# A nanobody interface on a Marispirochaeta nitroreductase

The target is a nitroreductase family protein from Marispirochaeta: MIEKIIKQRKSVRIFNNQEVSIDEIYELLDIARFAPSGKNRQPWKLKIIEKADKEGFLSLIQNKYKNEKLPGSLGISLQAISQSDKLILVFNPYSYSEDSYSKNTMLMDTQSIGAFIQCFLLLLTERGISTLWINDIYHVKEKIERKYADNKHEVIAAIAIGYSHKERKYNIRKELDEIIL

The starting binder is a nanobody: QVQLVESGGGLVQAGDSLRLSCAASGRTENFLLQGWFRQALGKEREFVAVIIGNLGITYYTDSVKGRFTISRDNAKNTVYLQMNSLKPEDTAVYYCARAYDVADGNPYSPSEYDYWGQGTQVTVSS

Backbone model:
């Protein structure tokens, strides 16, 4: 069962207009928080942005780039965010609060956040809910942190969440012998 | 399921303008990418311009930035490429293309596009 869900999870950038229940989101987050973390630090804080509130988020990017073209893949990310039903911002609460925040601790916390996110994506996939894990919101990092975290937490990623009714392309995977040293 | 037909190509002089059209029939909704590529004789097909999603965000290859403009008319299911200040190096067969999704999130790669027109020749003489 878990193997099937791991293979089925994929990045989705086109969503339909079906609502994802906020109660279901909370249920799945309550499970995903059991993800492993280095030294049990659990270095994640979340902000849930619902459909009605997404214009405020989109305007941060649109205002920054109103007289210039958006970087690289950010245009695709904005499209996905615009169509999604929910957007979750994932923050590291320790990046700005700890004295002597070492590179090794930062790497450990970042890996831990990835574990949390992957657990959550798999749970959503099991429920037939589609997702996109977005990293290129770093182009508006400071604006996001000011608006949604009072500059107290470092934004690490965004997750666009919604239903999709279309078959999606799957990425080509390297063969096993390409990844074994 | 989708057919794309380019029009508007031809022979022009350097410095002239030309407008290409790409009319779509069949499925016309929910495309993530609507773009233009070109292929000069003996070269690989290269990215020219794209409109992304319902927000209509645009990207251009560097060599056409400021000279070419991609636009669309959703009511007519048509995508346009306005080409100003044409140069001999713009000579190519121009293809419109669409994708309903992407695998790598790379709008510049021809391999991400599912549907292609047959192409229209643009020739710019000096």
């Amino acid at each position: 069962m878990i193997e099937k869900i791991i293979k089925q999870r994929k990045s989705v950038r086109i969503f339909n207009n079906q609502e994802v229940s906020i109660d279901e989101i909370y249920e799945l987050l309550d499970i995903a928080r059991f993800a492993p973390s280095g030294k049990n630090r659990q270095p994640w804080k979340l902000k849930i942005i619902e459909k009605a509130d997404k214009e405020g988020f989109l305007s941060l990017i649109q205002n920054k780039y109103k007289n210039e073209k958006l970087p690289g893949s950010l245009g695709i990310s904005l499209q996905a965010i615009s169509q999604s039903d929910k957007l979750i911002l994932v923050f590291n609460p320790y990046s700005y609060s700890e004295d002597s925040y070492s590179k090794n601790t930062m790497l450990m916390d970042t890996q831990s956040i990835g574990a949390f996110i992957q657990c959550f994506l798999l749970l959503l996939t099991e429920r037939g809910i589609s997702t996109l894990w977005i990293n290129d919101i770093y182009h508006v990092k400071e604006k996001i942190e000011r608006k949604y975290a009072d500059n107290k937490h470092e934004v690490i990623a965004a997750i666009a969440i919604g239903y999709s009714h279309k078959e999606r392309k799957y990425n080509i995977r390297k063969e096993l012998d390409e990844i074994i040293l | 399921q989708v057919q794309l037909v380019e029009s508007g190509g031809g022979l022009v002089q350097a410095g002239d303008s030309l407008r290409l059209s790409c009319a779509a029939s069949g499925r016309t909704e929910n495309f993530l990418l609507q773009g233009w590529f070109r292929q000069a004789l003996g070269k690989e097909r290269e990215f020219v311009a794209v409109i992304i999603g319902n927000l209509g965000i645009t990207y251009y290859t560097d060599s056409v930035k400021g000279r070419f403009t991609i636009s669309r008319d959703n009511a007519k299911n048509t995508v346009y490429l306005q080409m100003n200040s044409l140069k001999p190096e713009d000579t190519a067969v121009y293809y419109c293309a669409r994708a309903y999704d992407v695998a790598d999130g790379n709008p510049y790669s021809p391999s991400e596009y599912d549907y292609w027109g047959q192409g229209t020749q643009v020739t710019v003489s000096s």

The site combines a helical stretch of the target, from Gly72 to Gln83, with loops around Arg13, Leu70 and Lys169. The nanobody meets it mainly through its binding loops, CDR1, CDR2 and CDR3. Numbering runs sequentially along each chain and follows no antibody scheme.

All structures and binding changes here are computed from predicted interfaces, not measured. Each mutant is compared with the parent, the best design so far. Replacements are always in the nanobody, and the residues they touch are the target's.

## CDR1 and CDR2 against the helical stretch

We begin with leucine 33 to aspartate, in CDR1, where the leucine packs against the target's Ile76. The modelled interface deteriorates sharply, and the parent stays. No reliable binding pose emerges, so there are no new contacts to inspect. A likely cause is the cost of burying a charge against a hydrophobic side chain.

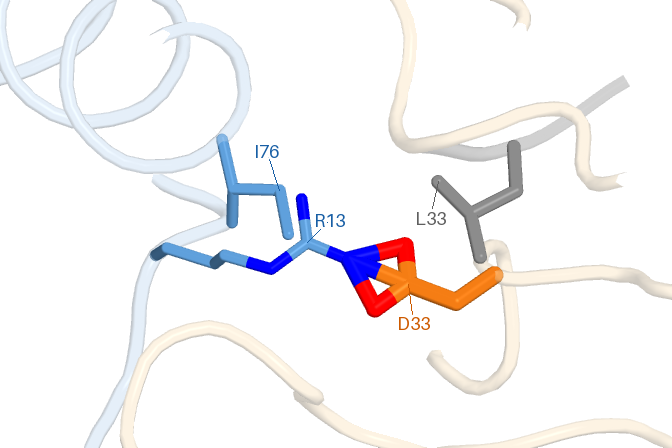
Leucine 33 to aspartate near Arg13 and Ile76, with the old side chain gray, the new one orange and target residues blue. Throughout, dashed lines are the polar contacts of just the one model drawn; a bond that most other predictions lack is treated as absent in the text.

The next mutant pairs leucine 32 to serine with leucine 55 to phenylalanine. Leu32, in CDR1, lies against Arg13, Ile14 and Gln79, while Leu55, in CDR2, rests on Ser82. The pair is expected to reduce affinity greatly and is dropped. The complex cannot be modelled with confidence. Serine may leave a cavity, or phenylalanine may crowd its neighbours.

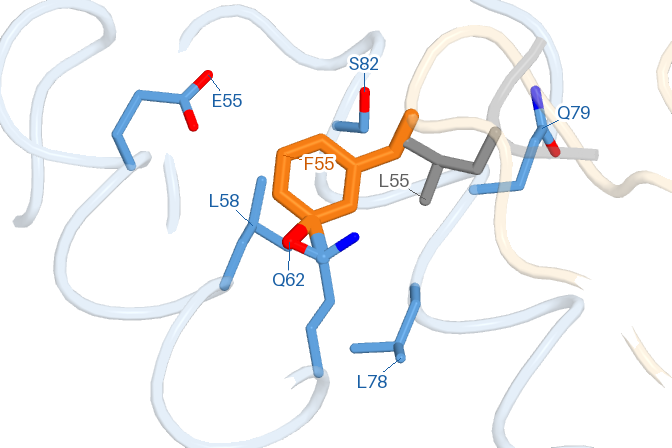
Leucine 55 to phenylalanine, with the target's Leu78, Gln79 and Ser82.

Now take asparagine 54 to threonine in CDR2, with alanine 103 to threonine in CDR3. Asn54 makes a backbone hydrogen bond to Gln79, and Ala103 only grazes Arg13 and Asn171. The modelled interface improves, and this mutant becomes the parent. Thr54 keeps the backbone bond, the nanobody's Leu55 gains one to Gln79, and Thr103 packs against Lys169 and Asn171. Better seating of either loop could account for the gain.

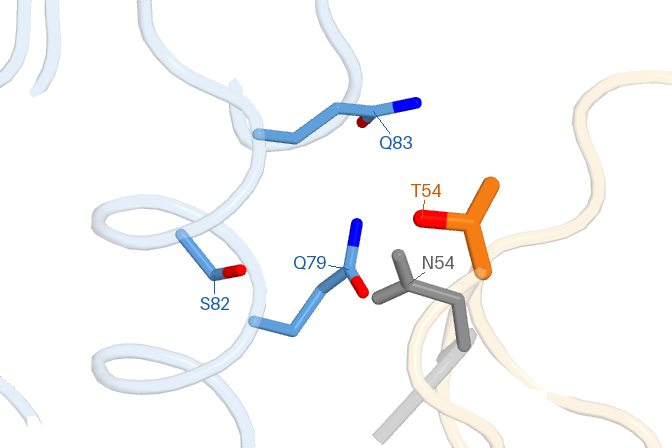
Asparagine 54 to threonine, beside the target's Gln79, Ser82 and Gln83.

Threonine 54 to arginine comes with glycine 105 to threonine. Thr54 bonds to Gln79 through its backbone, and Gly105, in CDR3, sits loosely by Gly72, Ser73 and Ile76. The modelled interface is essentially unchanged, so the parent is kept. Arg54 retains the bond, which needs no particular side chain, and Thr105 makes only faint contact. Neither seems to add a useful interaction.

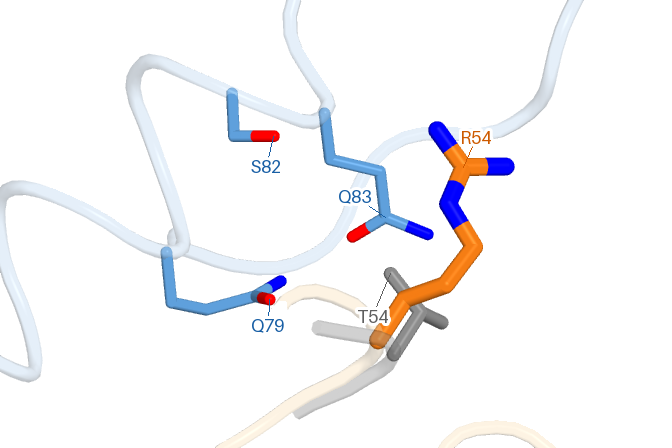
Threonine 54 to arginine, with the target's Gln79, Ser82 and Gln83.

## CDR1 and CDR3 around Arg13

In CDR1, asparagine 30 to methionine accompanies leucine 32 to tryptophan. Asn30 hydrogen-bonds to His165, and Leu32 packs against Arg13 and Ile14. A large loss of affinity is predicted, and both are discarded. No dependable pose is found. Methionine cannot reproduce asparagine's hydrogen bonding, and tryptophan may be too bulky, but their effects cannot be separated.

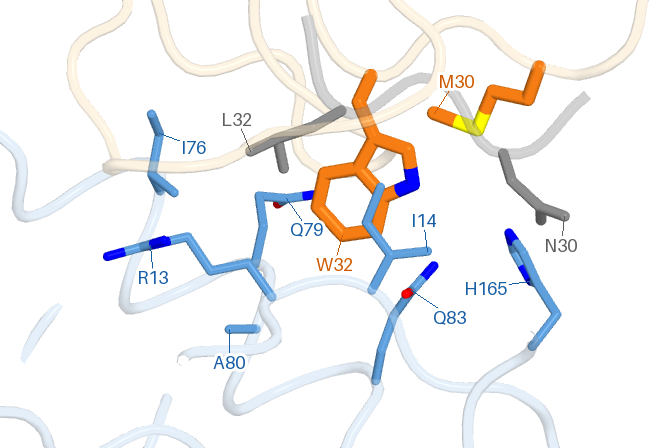
Leucine 32 to tryptophan and asparagine 30 to methionine, near the target's Arg13, Ile14 and His165.

Consider leucine 32 to methionine with valine 102 to methionine. Leu32 contacts Arg13 and Ile14, while Val102, in CDR3, packs against Arg13 and Ile76 and makes a backbone hydrogen bond to Arg13. The modelled interface deteriorates severely, leaving the parent in place. Again the pose is uncertain. Both side chains remain hydrophobic, so the branched shape of one or both originals may matter.

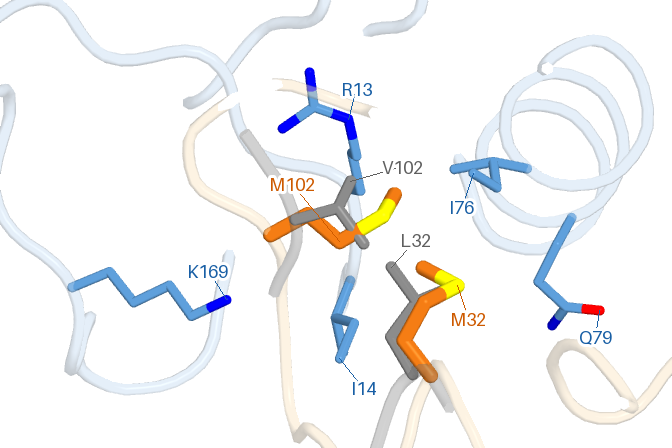
Leucine 32 to methionine and valine 102 to methionine, around the target's Arg13, Ile14 and Ile76.

Next come tyrosine 59 to valine and aspartate 101 to tryptophan. Tyr59, in CDR2, lies on Leu70 and Gly75. Asp101, in CDR3, forms salt bridges with Lys10 and Arg13, and meets Lys169 through packing and a backbone bond. Predicted affinity hardly moves, and the parent stands. Val59 touches Gly72, while Trp101 lies along Glu167, Arg168 and Lys169. Packing against these long side chains may compensate for the lost salt bridges.

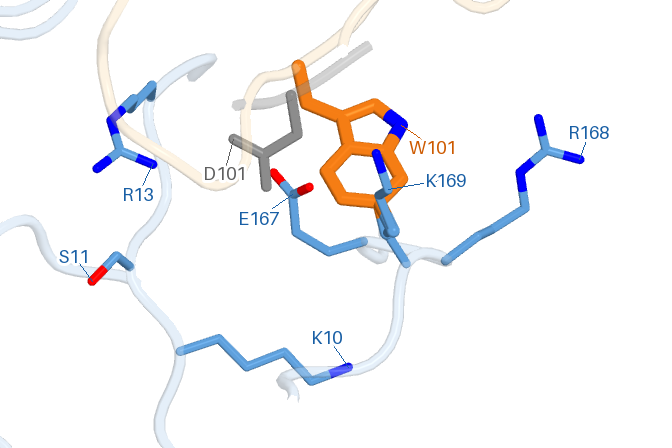
Aspartate 101 to tryptophan, among the target's Lys10, Arg13, Glu167, Arg168 and Lys169.

Glycine 105 to aspartate is made alone, where the glycine just brushes Gly72, Ser73 and Ile76. This replacement is expected to enhance affinity and is carried forward. Asp105 forms a salt bridge with Arg13 and packs against Ser73 and Ile76. Charge pairing is the likely reason, especially as neutral threonine brought no evident benefit here in an earlier double mutant.

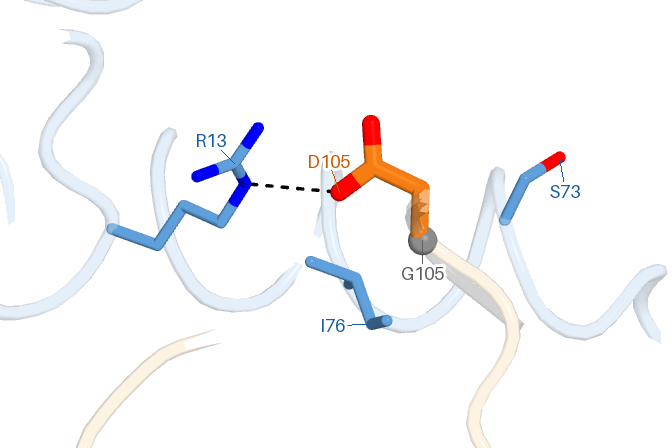
Glycine 105 to aspartate, with the target's Arg13, Ser73 and Ile76.

Valine 102 to glutamine is then combined with aspartate 105 to isoleucine. Both original residues touch Ile76 and engage Arg13, the valine by packing and a backbone bond, the aspartate by its salt bridge. The modelled interface deteriorates greatly, and the mutant is set aside. Gln102 keeps the backbone bond but packs against Lys169 instead, and Ile105 retains only Ile76. Losing the charge pair and the valine's packing probably outweighs the new contacts that the nanobody's Asp101 makes with Val12 and Arg13.

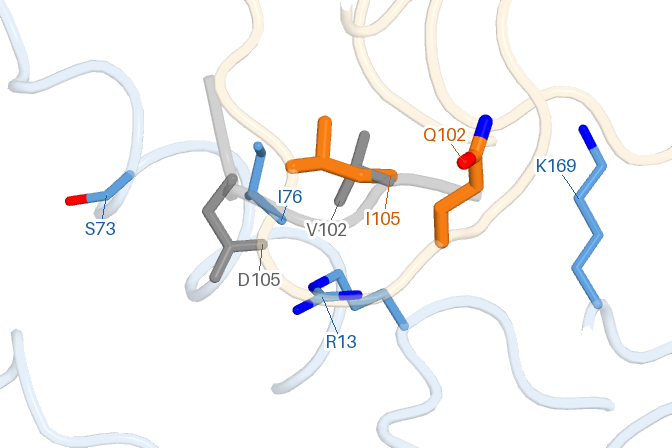
Aspartate 105 to isoleucine and valine 102 to glutamine, near the target's Arg13, Ile76 and Lys169.

## CDR2 and CDR3 across the site

Another mutant joins tyrosine 59 to glutamine with aspartate 101 to asparagine. In this parent, Tyr59 covers Leu70, Pro71, Gly72 and Gly75, hydrogen-bonding to the backbone of Pro71 and Gly75. Asp101 pairs with Lys10 and Arg13 and also holds Lys169. The modelled interface improves, giving a new parent.

Gln59 makes only light contact. Asn101 hydrogen-bonds to Arg13, Glu167 and the backbone of Ser11, and still holds Lys169, while the nanobody's Thr103 gains a hydrogen bond to Asn171. An amide both donates and accepts hydrogen bonds, which may suit this patch of mixed charge, although neither replacement is tested alone.

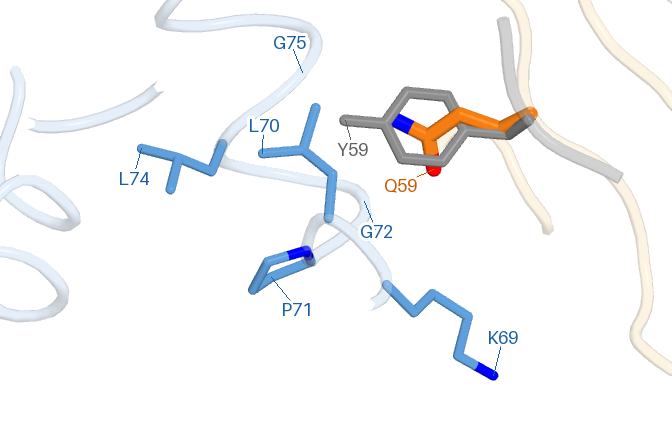
Tyrosine 59 to glutamine, by the target's Leu70, Pro71, Gly72 and Gly75.

Within CDR2, isoleucine 52 to valine is paired with glycine 53 to arginine. Ile52 sits against Gly75, Ile76 and Gln79, and Gly53 scarcely reaches Gln79. These replacements are expected to reduce affinity substantially and are not kept. The model finds no convincing pose. Valine may underfill the contact with the helix, or arginine may not fit where glycine does.

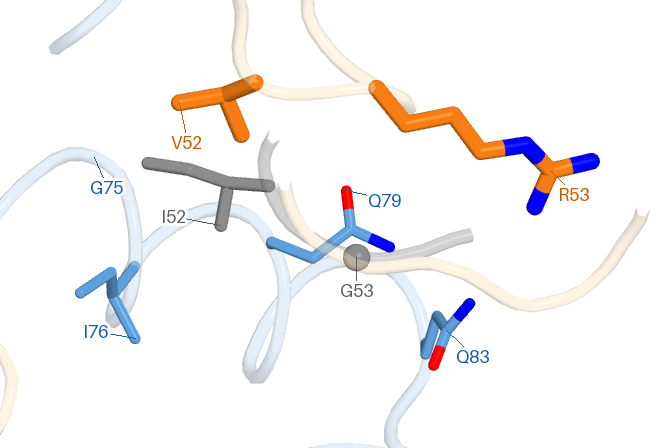
Isoleucine 52 to valine and glycine 53 to arginine, facing the target's Gly75, Ile76 and Gln79.

In CDR3, asparagine 101 to histidine comes with asparagine 106 to isoleucine. Asn101 bonds to Ser11, Arg13, Glu167 and Lys169, whereas Asn106 only skims Ile76. The modelled interface deteriorates markedly, and the parent remains. His101 merely packs against Lys169, Ile106 stays peripheral, and the nanobody's Pro107 and Tyr108 lose contact with Gly72. The lost hydrogen bonds may contribute, but tryptophan was tolerated at 101 in another mutant, so a shifted loop is also plausible.

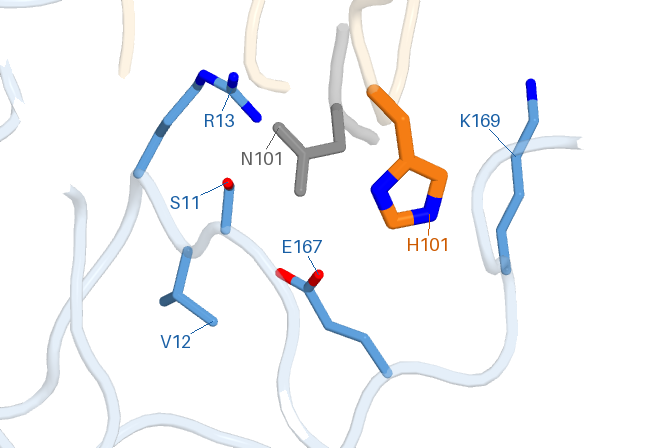
Asparagine 101 to histidine, with the target's Ser11, Arg13, Glu167 and Lys169.

Proline 107 to valine changes a CDR3 residue that rests on Gly72 and Ile76. Predicted affinity falls steeply, so proline stays. Val107 keeps only Ile76. Further away, Asn101 loses its bond to Ser11, Thr103 its bond to Asn171, and the nanobody's framework residue Asp62 its salt bridge with Lys69. Proline restricts the backbone, and these scattered losses suggest that it helps position the whole loop.

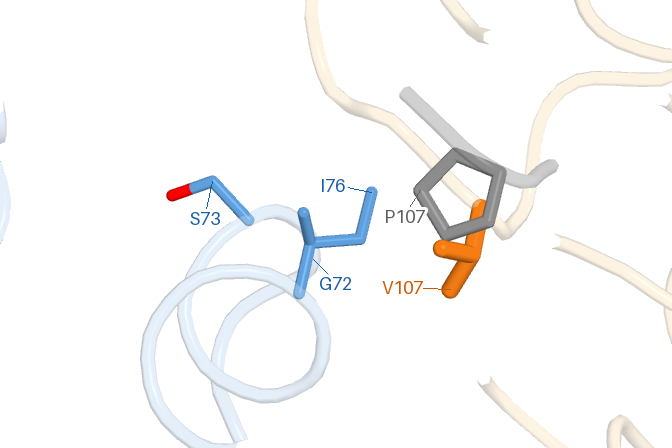
Proline 107 to valine, against the target's Gly72, Ser73 and Ile76.

## The rim of the interface

Threonine 54 to tyrosine is tested with tyrosine 108 to serine. In this parent, Thr54 hydrogen-bonds to Gln83 as well as Gln79, and Tyr108, in CDR3, packs against Gly72. The modelled interface deteriorates, and neither replacement is adopted. Tyr54 keeps the backbone bond to Gln79 and packs against Ile14 and Gln83, but loses the bond to Gln83. Ser108 makes no lasting contact. Either loss could outweigh the added packing.

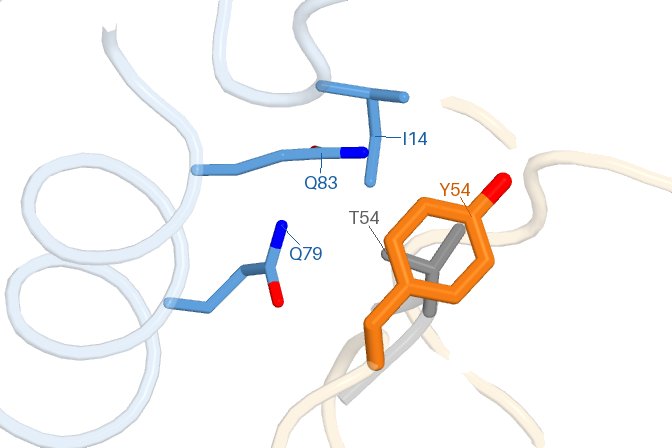
Threonine 54 to tyrosine, near the target's Ile14, Gln79 and Gln83.

Phenylalanine 31 to threonine alters a CDR1 residue that hardly touches Ile14. It is expected to reduce affinity, and the parent is retained. Thr31 is equally marginal, so local contacts do not explain the result. Bonds to the target's Ser11, Lys69 and Asn171 disappear elsewhere, perhaps because the ring supports the nanobody's own loop structure.

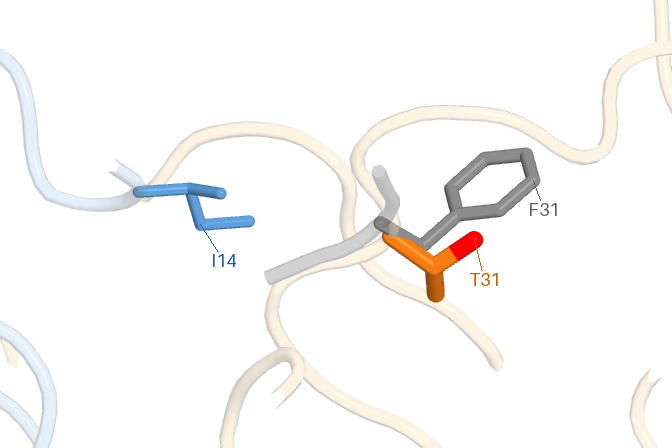
Phenylalanine 31 to threonine, beside the target's Ile14.

Leucine 55 to tryptophan is combined with asparagine 101 to leucine. Leu55 packs against Ser82 and bonds through its backbone to Gln79, while Asn101 links Ser11, Arg13, Glu167 and Lys169. The modelled interface deteriorates strongly, and the mutant is rejected. Trp55 extends its packing to Leu58, Gln62 and Leu78. Leu101 packs against Glu167 and Lys169 without hydrogen bonds, and the nanobody's Val102 loses its backbone bond to Arg13. The broader CDR2 contact apparently cannot offset a loosened CDR3, and may itself displace the nanobody.

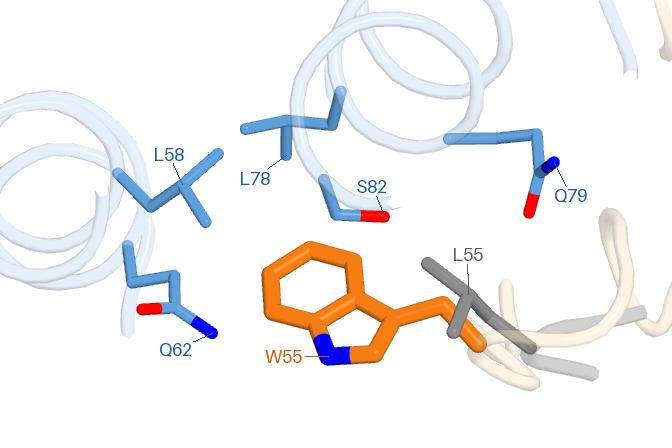
Leucine 55 to tryptophan, with the target's Leu58, Gln62, Leu78 and Ser82.

## What the target asks of a binder

The best design overall carries Thr54, Gln59, Asn101, Thr103 and Asp105. Its interface is modelled with confidence, and its predicted binding is far better than that of the starting nanobody.

Its sequence is: QVQLVESGGGLVQAGDSLRLSCAASGRTENFLLQGWFRQALGKEREFVAVIIGTLGITQYTDSVKGRFTISRDNAKNTVYLQMNSLKPEDTAVYYCARAYNVTDDNPYSPSEYDYWGQGTQVTVSS

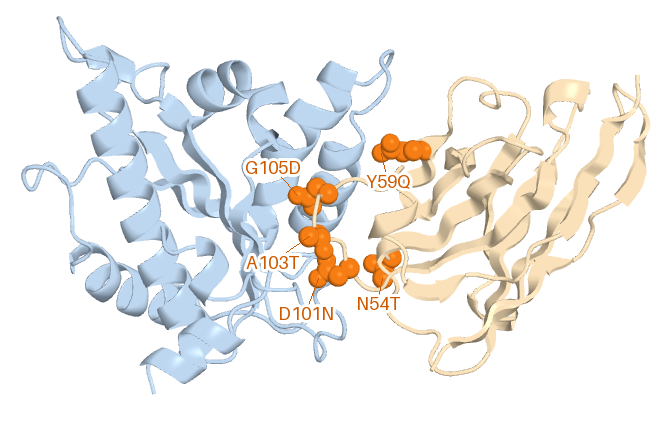
The final complex, with the target pale blue, the nanobody pale orange and side chains that differ from the start as orange spheres.

Around the target's Ile14, Ile76 and Gln79, the predictions favor keeping the nanobody's branched hydrophobic residues: Leu32, Leu33, Ile52 and Val102. Only Leu33 is tested alone, so the case for the others is less direct. They also favor Pro107 and Phe31, probably in part for loop shape.

At the polar loops, the clearest predicted gain comes from aspartate at 105, facing the target's Arg13. The nanobody's Asn101 and Thr103 supply hydrogen bonds nearby, and its Asp114 pairs with Lys169. On the helix, Thr54 and Leu55 hold the target's Gln79 through their backbones, while position 59 appears not to need an aromatic ring.

The predictions argue against placing a charge at 33, removing the proline at 107, or giving up the Arg13 salt bridge together with the packing of Val102. Extra bulk is no dependable route either: no mutant that introduces an aromatic side chain improves the modelled interface.